Antibody variants against the ribosomal silencing factor RsfS

The surface covered by the antibody on RsfS, the ribosomal silencing factor of Erysipelothrix, ran from a loop bearing proline, isoleucine and aspartate, across a strand with exposed tryptophan and leucine, to a tyrosine-rich, partly helical stretch near the C terminus. All structures and changes in binding described here were computed rather than measured.

The target sequence was MELLELIKKTMEDKKAHDVVVVDFKNTSPICDYFVICDASNARQVNAISEAIDEAVSKQGYAIRRSDSKTDSPWILLDAGDVVAHVFLTEERQRYNLEKLYAEYISQ

The starting antibody Fv was VH: QVQLQQSGPRLVRPSQTLSLTCAISGDSVDITWTLVSWIRQSPSRGLEWLGRTSPRRQGANDYAVSVKSRITVNPDTSRNQFTLQLNSVTPEDTALYYCARDSGDGPEGIPPPFAYWGQGTLVTVSS VL: QSALTQPASVSGSPGQSITISCTGTSSDVDYVLLINWYQQHPDKAPKVLLYEDYKRPSGVSSRFSGSKSGNTASLTISGLQAEDQADYHCSSLISGQRIVFGGGTKLTVL

Computed backbone of the complex, before any changes:
């Protein structure tokens, strides 16, 4: 399973809200994709993030997490070509990454 | 400890190409994930971000609009280095040039803070 | 003209609190997100003071705090000290890709 689809499926299986893909179409020096989701509470944010870490690591990809706190409102998981963003819902709304990267999100 | 060491000429003539090098060293440094920016500083314009690149995304660079037609930033993974080339310079390109990167090998915020800076290279563009 | 506007200078006496603003222009900045703040002493490279509006790296004093309201971010320095005399710069993204700095603020400790 390709890395993007693995992360999307993991988010969906863990009932993450509003999974959005930012496709940089090979224009970014950072990665090929962001995948953004949110959850209603810090426990769910952490659970989704741990599931992504586990699933990606089992497929043999390197992955790094932005912090290890169980109550973090925003966790960034860097899998190289794909960077996952797992937010608490209020934090997602406050930062609004979709507006920042709107030109890379399909209409 | 990560260290950024800059090198390059300090005097460049108008219409020539300014070329600078930024070498990254330190424990367990893997520049494959590294995002390096070039930033310059002058009394009239303050700090000015010029562009950024990464070794794994060669050719997909971000450049400031003001220099986009004249700038190239390239990684050199065999030497753990990043280069800046700025073509067709004028006296207005006289500035203190820095290279800078994020805080480490792990993920950073957006926009990434520039946690490590080179020592700076004062480049004078003059006849 | 910078897309982020800072006051050219501010001053304060030791022990006081001061605030430095960083405002995005509405005409050229669609939205100012995740402001970083840098402190720069003379003849030194800038140093990260705050990132993502308010987060403080390890080793940065809790006297430095950040906030944002609308299109304006603020850096507050409480308990002002002589060594706080420096230039202060904000930065953000424009249109998701380009990084922009404010014009900088010179802080004088009286």
């Amino acid at each position: 399973m390709e890395l993007l689809e693995l992360i999307k499926k993991t988010m969906e299986d863990k009932k993450a809200h509003d999974v959005v893909v930012v496709d940089f179409k090979n224009t970014s020096p950072i990665c090929d994709y962001f995948v953004i989701c949110d959850a209603s509470n810090a426990r769910q944010v952490n659970a989704i993030s741990e599931a992504i870490d586990e699933a990606v690591s089992k497929q043999g990809y390197a992955i790094r997490r932005s912090d290890s706190k169980t109550d973090s409102p925003w966790i960034l998981l860097d899998a190289g070509d794909v960077v996952a963003h797992v937010f608490l819902t209020e934090e997602r709304q406050r930062y609004n990454l979709e507006k920042l990267y709107a030109e890379y999100i399909s209409q | 400890q990560v260290q950024l060491q800059q090198s390059g000429p300090r005097l460049v003539r108008p219409s020539q190409t300014l070329s600078l090098t930024c070498a990254i060293s330190g424990d367990s440094v893997d520049i494959t994930w590294t995002l390096v920016s070039w930033i310059r500083q002058s009394p009239s314009r303050g700090l000015e971000w010029l562009g950024r690149t990464s070794p794994r995304r060669q050719g997909a660079n971000d450049y400031a609009v003001s220099v986009k037609s004249r700038i190239t930033v390239n990684p050199d993974t065999s030497r753990n280095q990043f280069t800046l080339q700025l073509n067709s310079v004028t006296p207005e390109d006289t500035a203190l040039y820095y290279c800078a990167r994020d805080s480490g090998d792990g993920p950073e915020g957006i926009p990434p803070p520039f946690a490590y800076w080179g020592q700076g290279t004062l480049v004078t563009v003059s006849s | 003209q910078s897309a982020l506007t800072q006051p050219a200078s501010v001053s304060g006496s030791p022990g006081q609190s001061i605030t430095i603003s960083c405002t995005g222009t509405s005409s050229d900045v669609d939205y100012v997100l995740l402001i970083n703040w840098y402190q720069q002493h003379p003849d030194k490279a800038p140093k990260v003071l705050l990132y993502e509006d308010y987060k403080r790296p390890s080793g940065v004093s809790s006297r430095f705090s950040g906030s944002k309201s609308g299109n304006t971010a603020s850096l507050t320095i409480s308990g002002l000290q002589a060594e706080d005399q420096a230039d202060y710069h904000c930065s953000s993204l424009i249109s998701g890709q380009r990084i922009v700095f404010g014009g900088g603020t010179k802080l004088t400790v009286l």

Antibody residues carry the prefix H: or L: for the heavy or light chain, target residues carry none, and numbering is sequential along each chain. Initially, H:L35 and H:R57 lay against the loop around P29, and H:R57 formed salt bridges with D32 and D81. H:P107 rested on the strand at L76 and D78, while the light chain covered W74 and the stretch from Y95 to Y104. This design was the first running best, and mutations were carried forward only when a variant took over that role.

The H:P107R/H:E108D/L:V32I/L:L93G variant was predicted to bind the target far less avidly than the running best. Previously, H:P107 had covered L76 and D78, and L:L93 had lain against L100. The variant could not be placed reliably, so the loss of this packing was only a possible explanation.

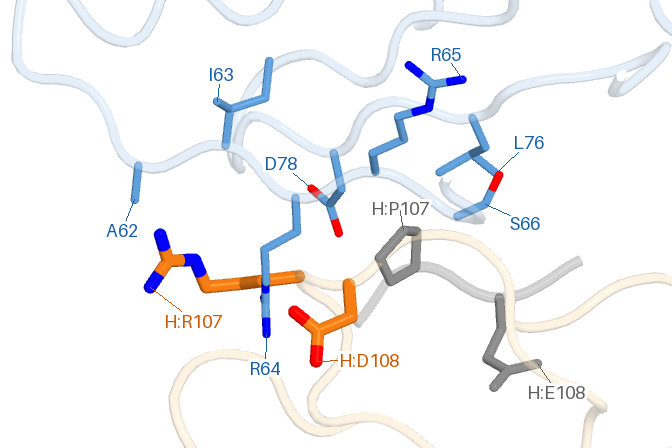
H:P107R and H:E108D laid onto the earlier pose near R64, L76 and D78, with old side chains gray, new ones orange and target residues blue. In every panel, a dashed line is a polar contact in that particular model; only those that persist from model to model count as bonds in the text.

The H:R57N/H:G106A/H:E108D/L:Y31N variant's affinity was estimated to be close to that of the running best. H:N57 gave up both salt bridges but stayed against P29 and hydrogen-bonded to the backbone of S28. Light-chain packing on L100 was lost, while contacts formed elsewhere with S28, R64 and H85, so gains may have offset losses.

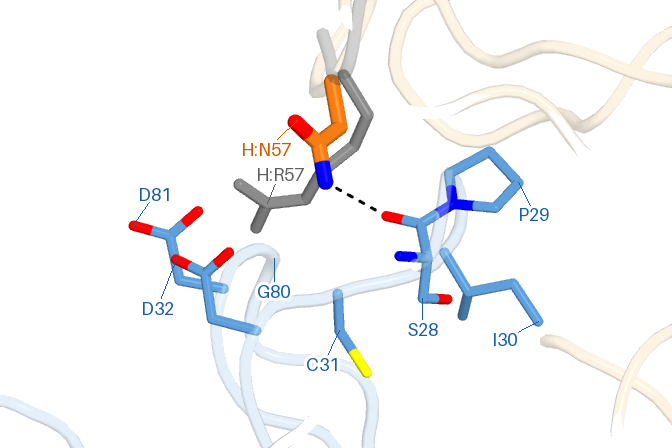
H:R57N beside S28, P29, D32 and D81.

H:R57M gave a far worse predicted binder. Where arginine had lain along P29 to D32, the methionine variant had no dependable placement. Methionine is also long and flexible, but cannot pair with D32 or D81, which suggested that the polar end of the side chain mattered.

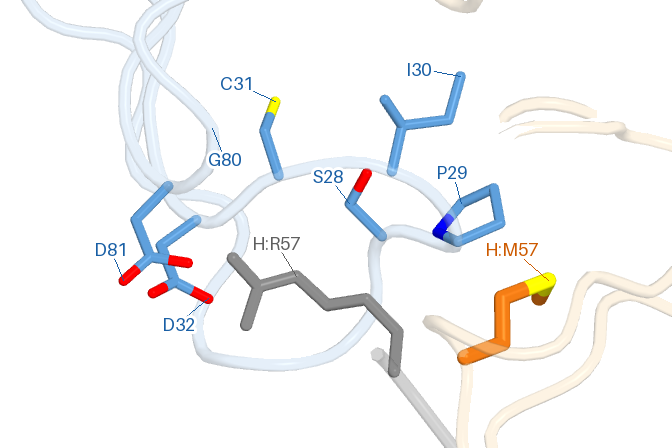
H:R57M with P29, I30, D32 and D81.

The H:T34A variant was expected to bind about as well as the running best. Neither side chain kept contact with the target. Elsewhere, the backbone of L:G96 gained a hydrogen bond to Y101, and H:W33 lost its contact with D78.

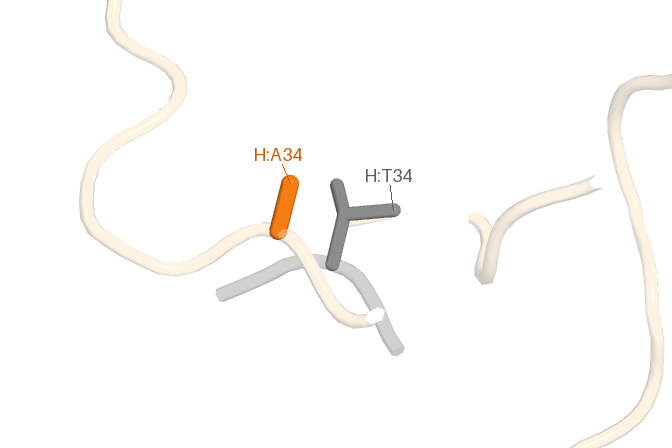
H:T34A, with no target residue near enough to be drawn.

The H:R56M/H:A60L/H:G106Y/L:L34Y variant's affinity was estimated to be lower than that of the running best. H:M56 lost the hydrogen bond that arginine had made to the backbone of I30, although H:L60 reached P29 and L:Y34 retained W74 and Y95. The missing bond was a plausible cause, but its effect was not isolated.

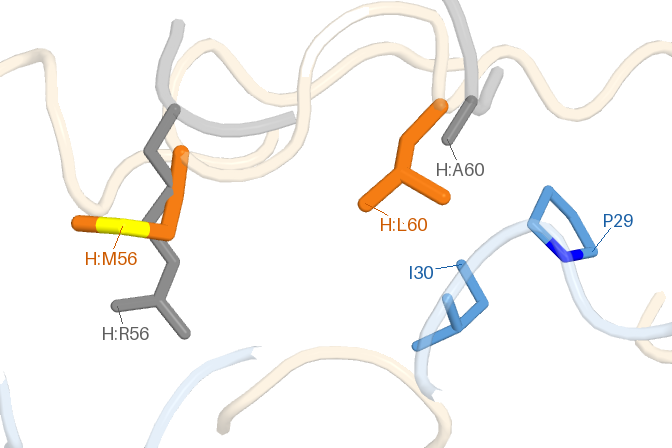
H:A60L and H:R56M near P29 and I30, with the old binder laid onto the new pose.

H:G106Y alone left predicted binding about the same. Glycine had only grazed R64, whereas tyrosine settled against L76. The added hydrophobic contact apparently offered little net benefit.

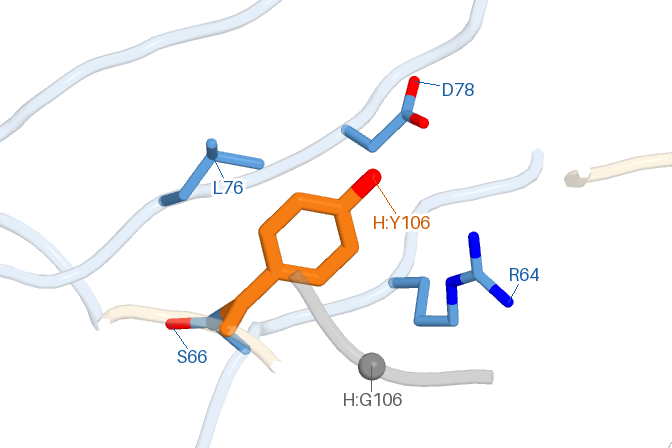
H:G106Y near R64 and L76, with the old binder superimposed on the new pose.

The H:V36W/H:P107R/L:L33G/L:Q97N variant was predicted to bind more avidly than the running best, and replaced it. The antibody shifted, placing H:R107 on W74 and L76, bringing H:W33 onto L76 and letting L:Y31 hydrogen-bond to N96, although H:E108 came near the like-charged D67. H:W36 made no lasting contact, L:G33 largely released L100, and L:N97 lacked the glutamine's hydrogen bond to Y104. The gain may therefore have come from the new seating, which could not be assigned to any one mutation.

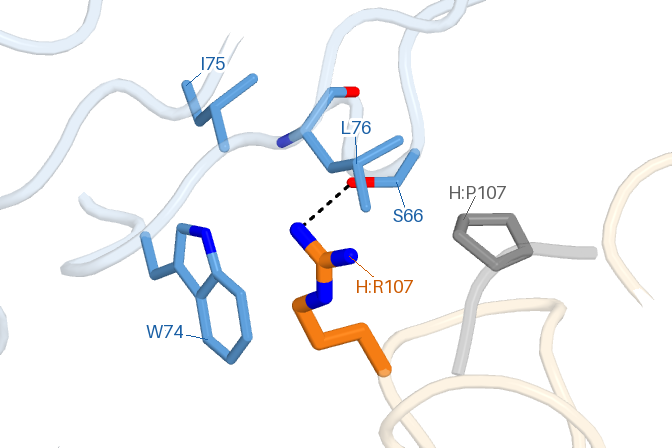
H:P107R near S66, W74 and L76, with the old binder laid onto the new pose.

The H:T32Q/H:S54M/H:R57F/L:Y54Q variant's affinity was estimated to be far below that of the new running best. H:S54 and H:R57 had both lain against P29, and L:Y54 against R94, but no reliable complex emerged after mutation. Phenylalanine could not supply the salt bridges to D32 and D81, making H:R57F a likely contributor, given the methionine result.

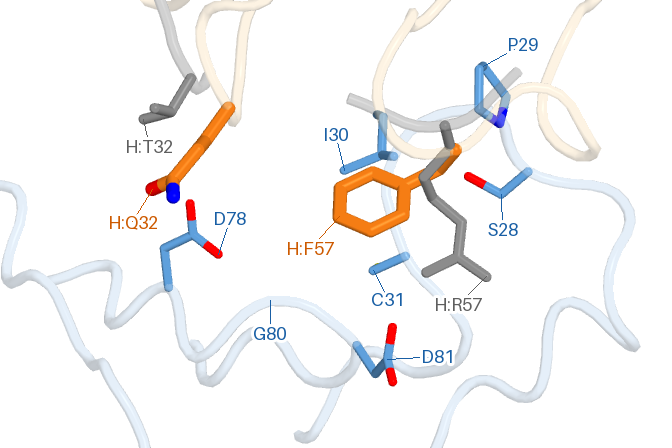
H:R57F and H:T32Q laid onto the earlier pose near P29, D78 and D81.

H:T32Q/H:R57F/L:Y31D/L:N97R gave a much worse binder in the prediction. Its placement was again uncertain. Besides removing the arginine that paired with D32 and D81, it put a charge where L:Y31 had covered N96, K99 and L100, and either change could have been costly.

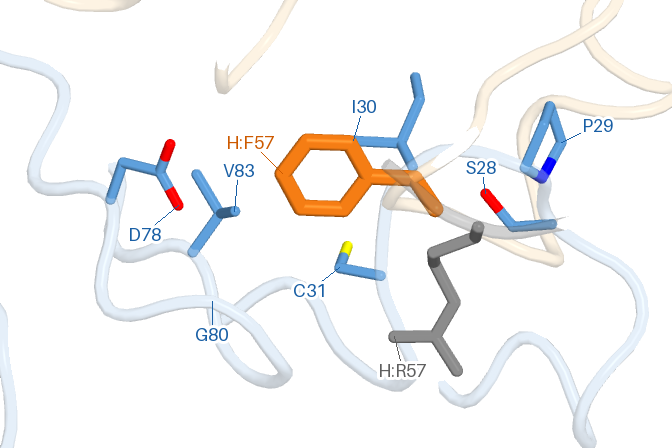
H:R57F laid onto the earlier pose beside P29, I30 and C31.

The H:T32G/H:A60G/H:E108G/L:N97T variant was expected to bind less avidly than the running best. H:G108 removed the like-charge pairing with D67, but H:G60 lost the contact with T27 and L:T97 had no steady partner. The antibody also shifted, and H:L35 and H:S54 came away from P29. A looser hold on this loop may have outweighed any electrostatic relief.

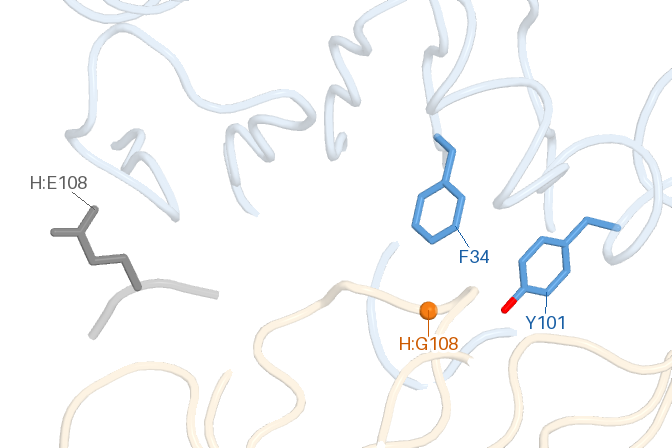
H:E108G near F34 and Y101, with the old binder laid onto the new pose.

The H:R107P variant's affinity was estimated to be higher, and it became the running best. The restored proline kept W74 and L76 and added S66, while H:E108 moved clear of D67. In the light chain, L:N97 gained a hydrogen bond to Y104 and the backbone of L:G96 one to E103. A compact, rigid ring probably suited this hydrophobic patch better, and the earlier improvement appeared to have come despite the arginine.

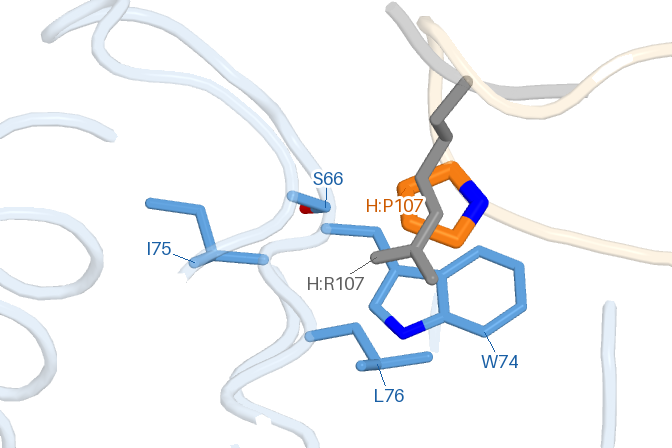
H:R107P beside S66, W74 and L76.

L:Y31F brought essentially no change in predicted binding. Phenylalanine lost the hydrogen bond to N96 but still covered N96, K99 and L100, suggesting that the hydroxyl group was dispensable.

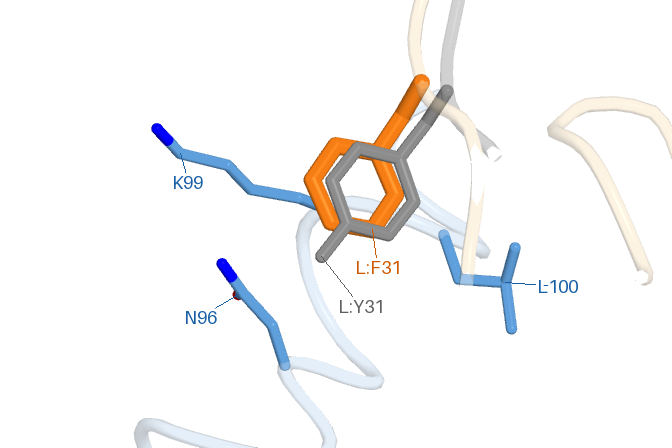
L:Y31F beside N96, K99 and L100.

The H:P107Q variant was predicted to bind less avidly than the running best. Glutamine kept W74 but left S66 and L76, and the bond from L:G96 to E103 disappeared. Like arginine, this flexible polar residue probably reproduced neither the close fit of proline nor its restraint on the antibody loop.

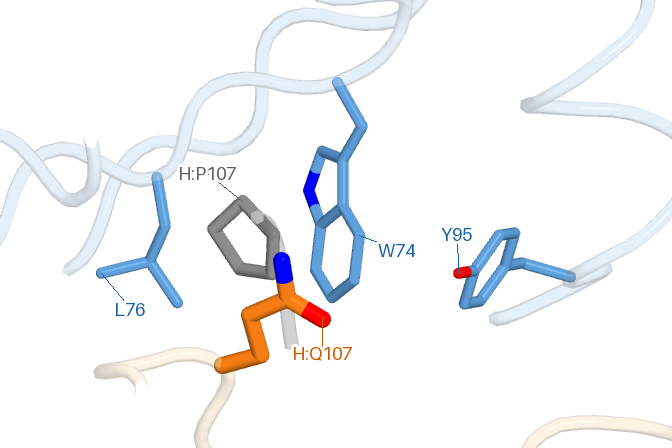
H:P107Q near W74, L76 and Y95, with the old binder superimposed on the new pose.

The H:R57K variant's affinity was estimated to be close to that of the running best. Lysine lost the salt bridge to D81 but kept the one to D32, stayed against P29 and added a hydrogen bond between its own backbone and that of P29. Together with the asparagine, methionine and phenylalanine variants, this suggested a need for a polar, hydrogen-donating side chain beside the acidic patch.

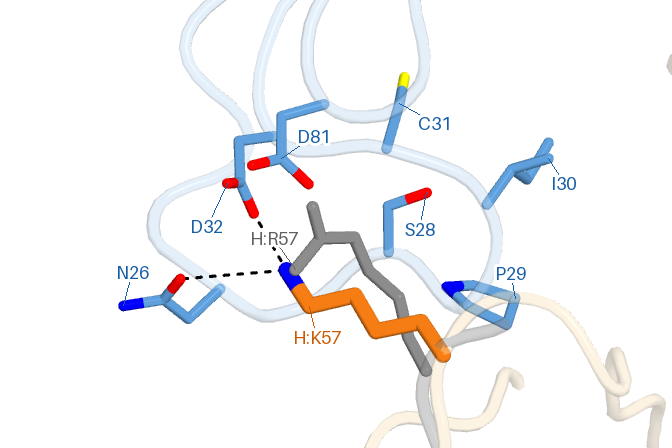
H:R57K with P29, D32 and D81.

H:D105E/H:P107H/L:Y31K/L:L93Q gave a worse predicted binder. H:H107 retained the proline's partners and L:Q93 added a hydrogen bond to Y101, but H:E105 stayed off the target, L:K31 left N96, and L:G96 traded its bond to E103 for one to L100. These mixed changes did not clearly explain the decline.

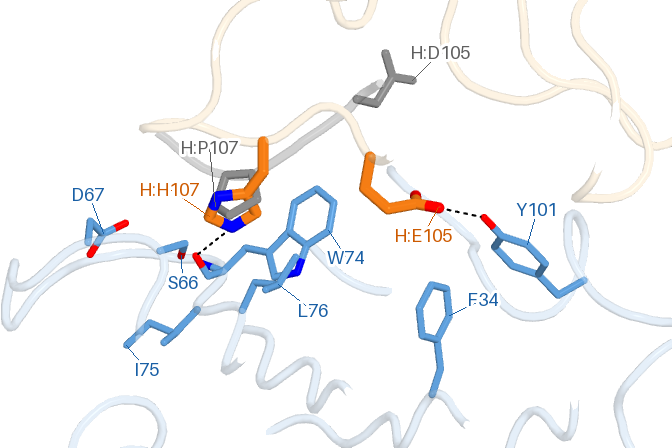
H:P107H and H:D105E near S66, W74 and L76.

The L:K55Q variant was expected to bind about as well as the running best. Lysine had sat near the like-charged R94 while hydrogen-bonding to Y95, whereas glutamine merely brushed R94. The relief of repulsion and the loss of the bond may have cancelled.

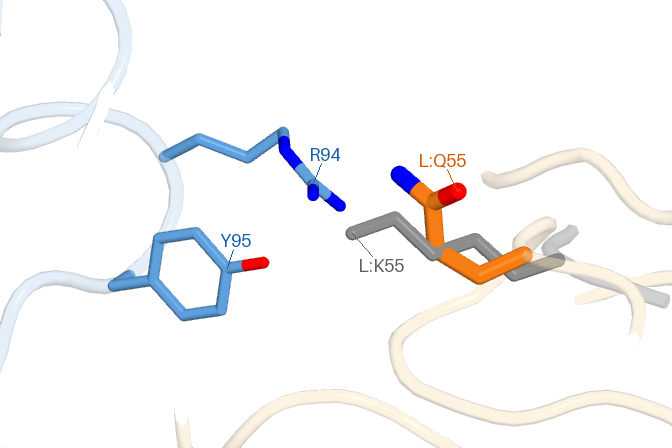
L:K55Q beside R94 and Y95.

The L:N97T variant's affinity was estimated to be far lower than that of the running best. Asparagine had rested on Y101 and hydrogen-bonded to Y104, whereas threonine only lay against Y104. More distant contacts also went, including H:S54 with P29 and H:P107 with S66. The shorter, branched side chain may have been unable to make the same bond, unsettling the wider interface.

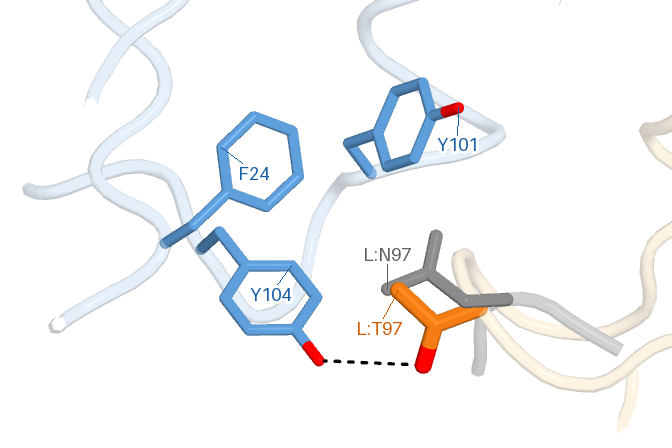
L:N97T among F24, Y101 and Y104.

The best design overall was the one produced by the H:R107P reversion, with the sequence VH: QVQLQQSGPRLVRPSQTLSLTCAISGDSVDITWTLWSWIRQSPSRGLEWLGRTSPRRQGANDYAVSVKSRITVNPDTSRNQFTLQLNSVTPEDTALYYCARDSGDGPEGIPPPFAYWGQGTLVTVSS VL: QSALTQPASVSGSPGQSITISCTGTSSDVDYVGLINWYQQHPDKAPKVLLYEDYKRPSGVSSRFSGSKSGNTASLTISGLQAEDQADYHCSSLISGNRIVFGGGTKLTVL

It differed from the start by H:V36W/L:L33G/L:Q97N and was predicted to bind far better, although its modelled interface was only moderately certain. These mutations arrived together, so their separate shares of the gain remained unknown.

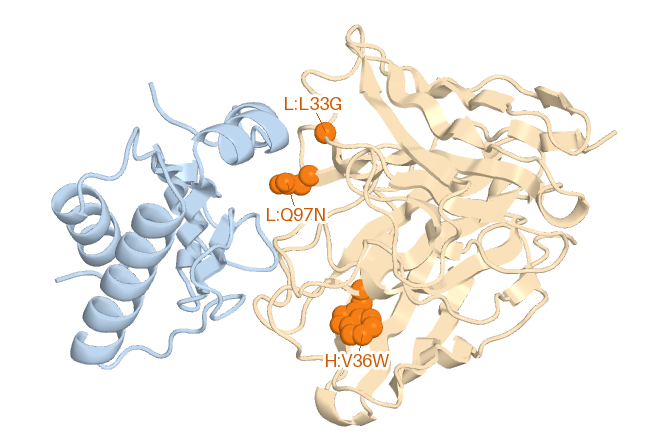
The whole final complex, with the target pale blue, the antibody pale orange and side chains that differ from the start as orange spheres.

Taken together, the predictions favored a binder that held the loop, the strand and the C-terminal stretch at once. Beside P29, D32 and D81, they favored arginine or lysine at H:57, with asparagine tolerated in one combination and H:R56 probably adding support. Against S66, W74 and L76, proline at H:107 outperformed arginine and glutamine. At Y101 and Y104, they favored asparagine at L:97, which entered alongside tryptophan at H:36 and glycine at L:33. H:34, H:106, L:31 and L:55 tolerated the single substitutions tried. The changes to avoid were a hydrophobic residue at H:57, a long, flexible polar residue at H:107 and threonine at L:97.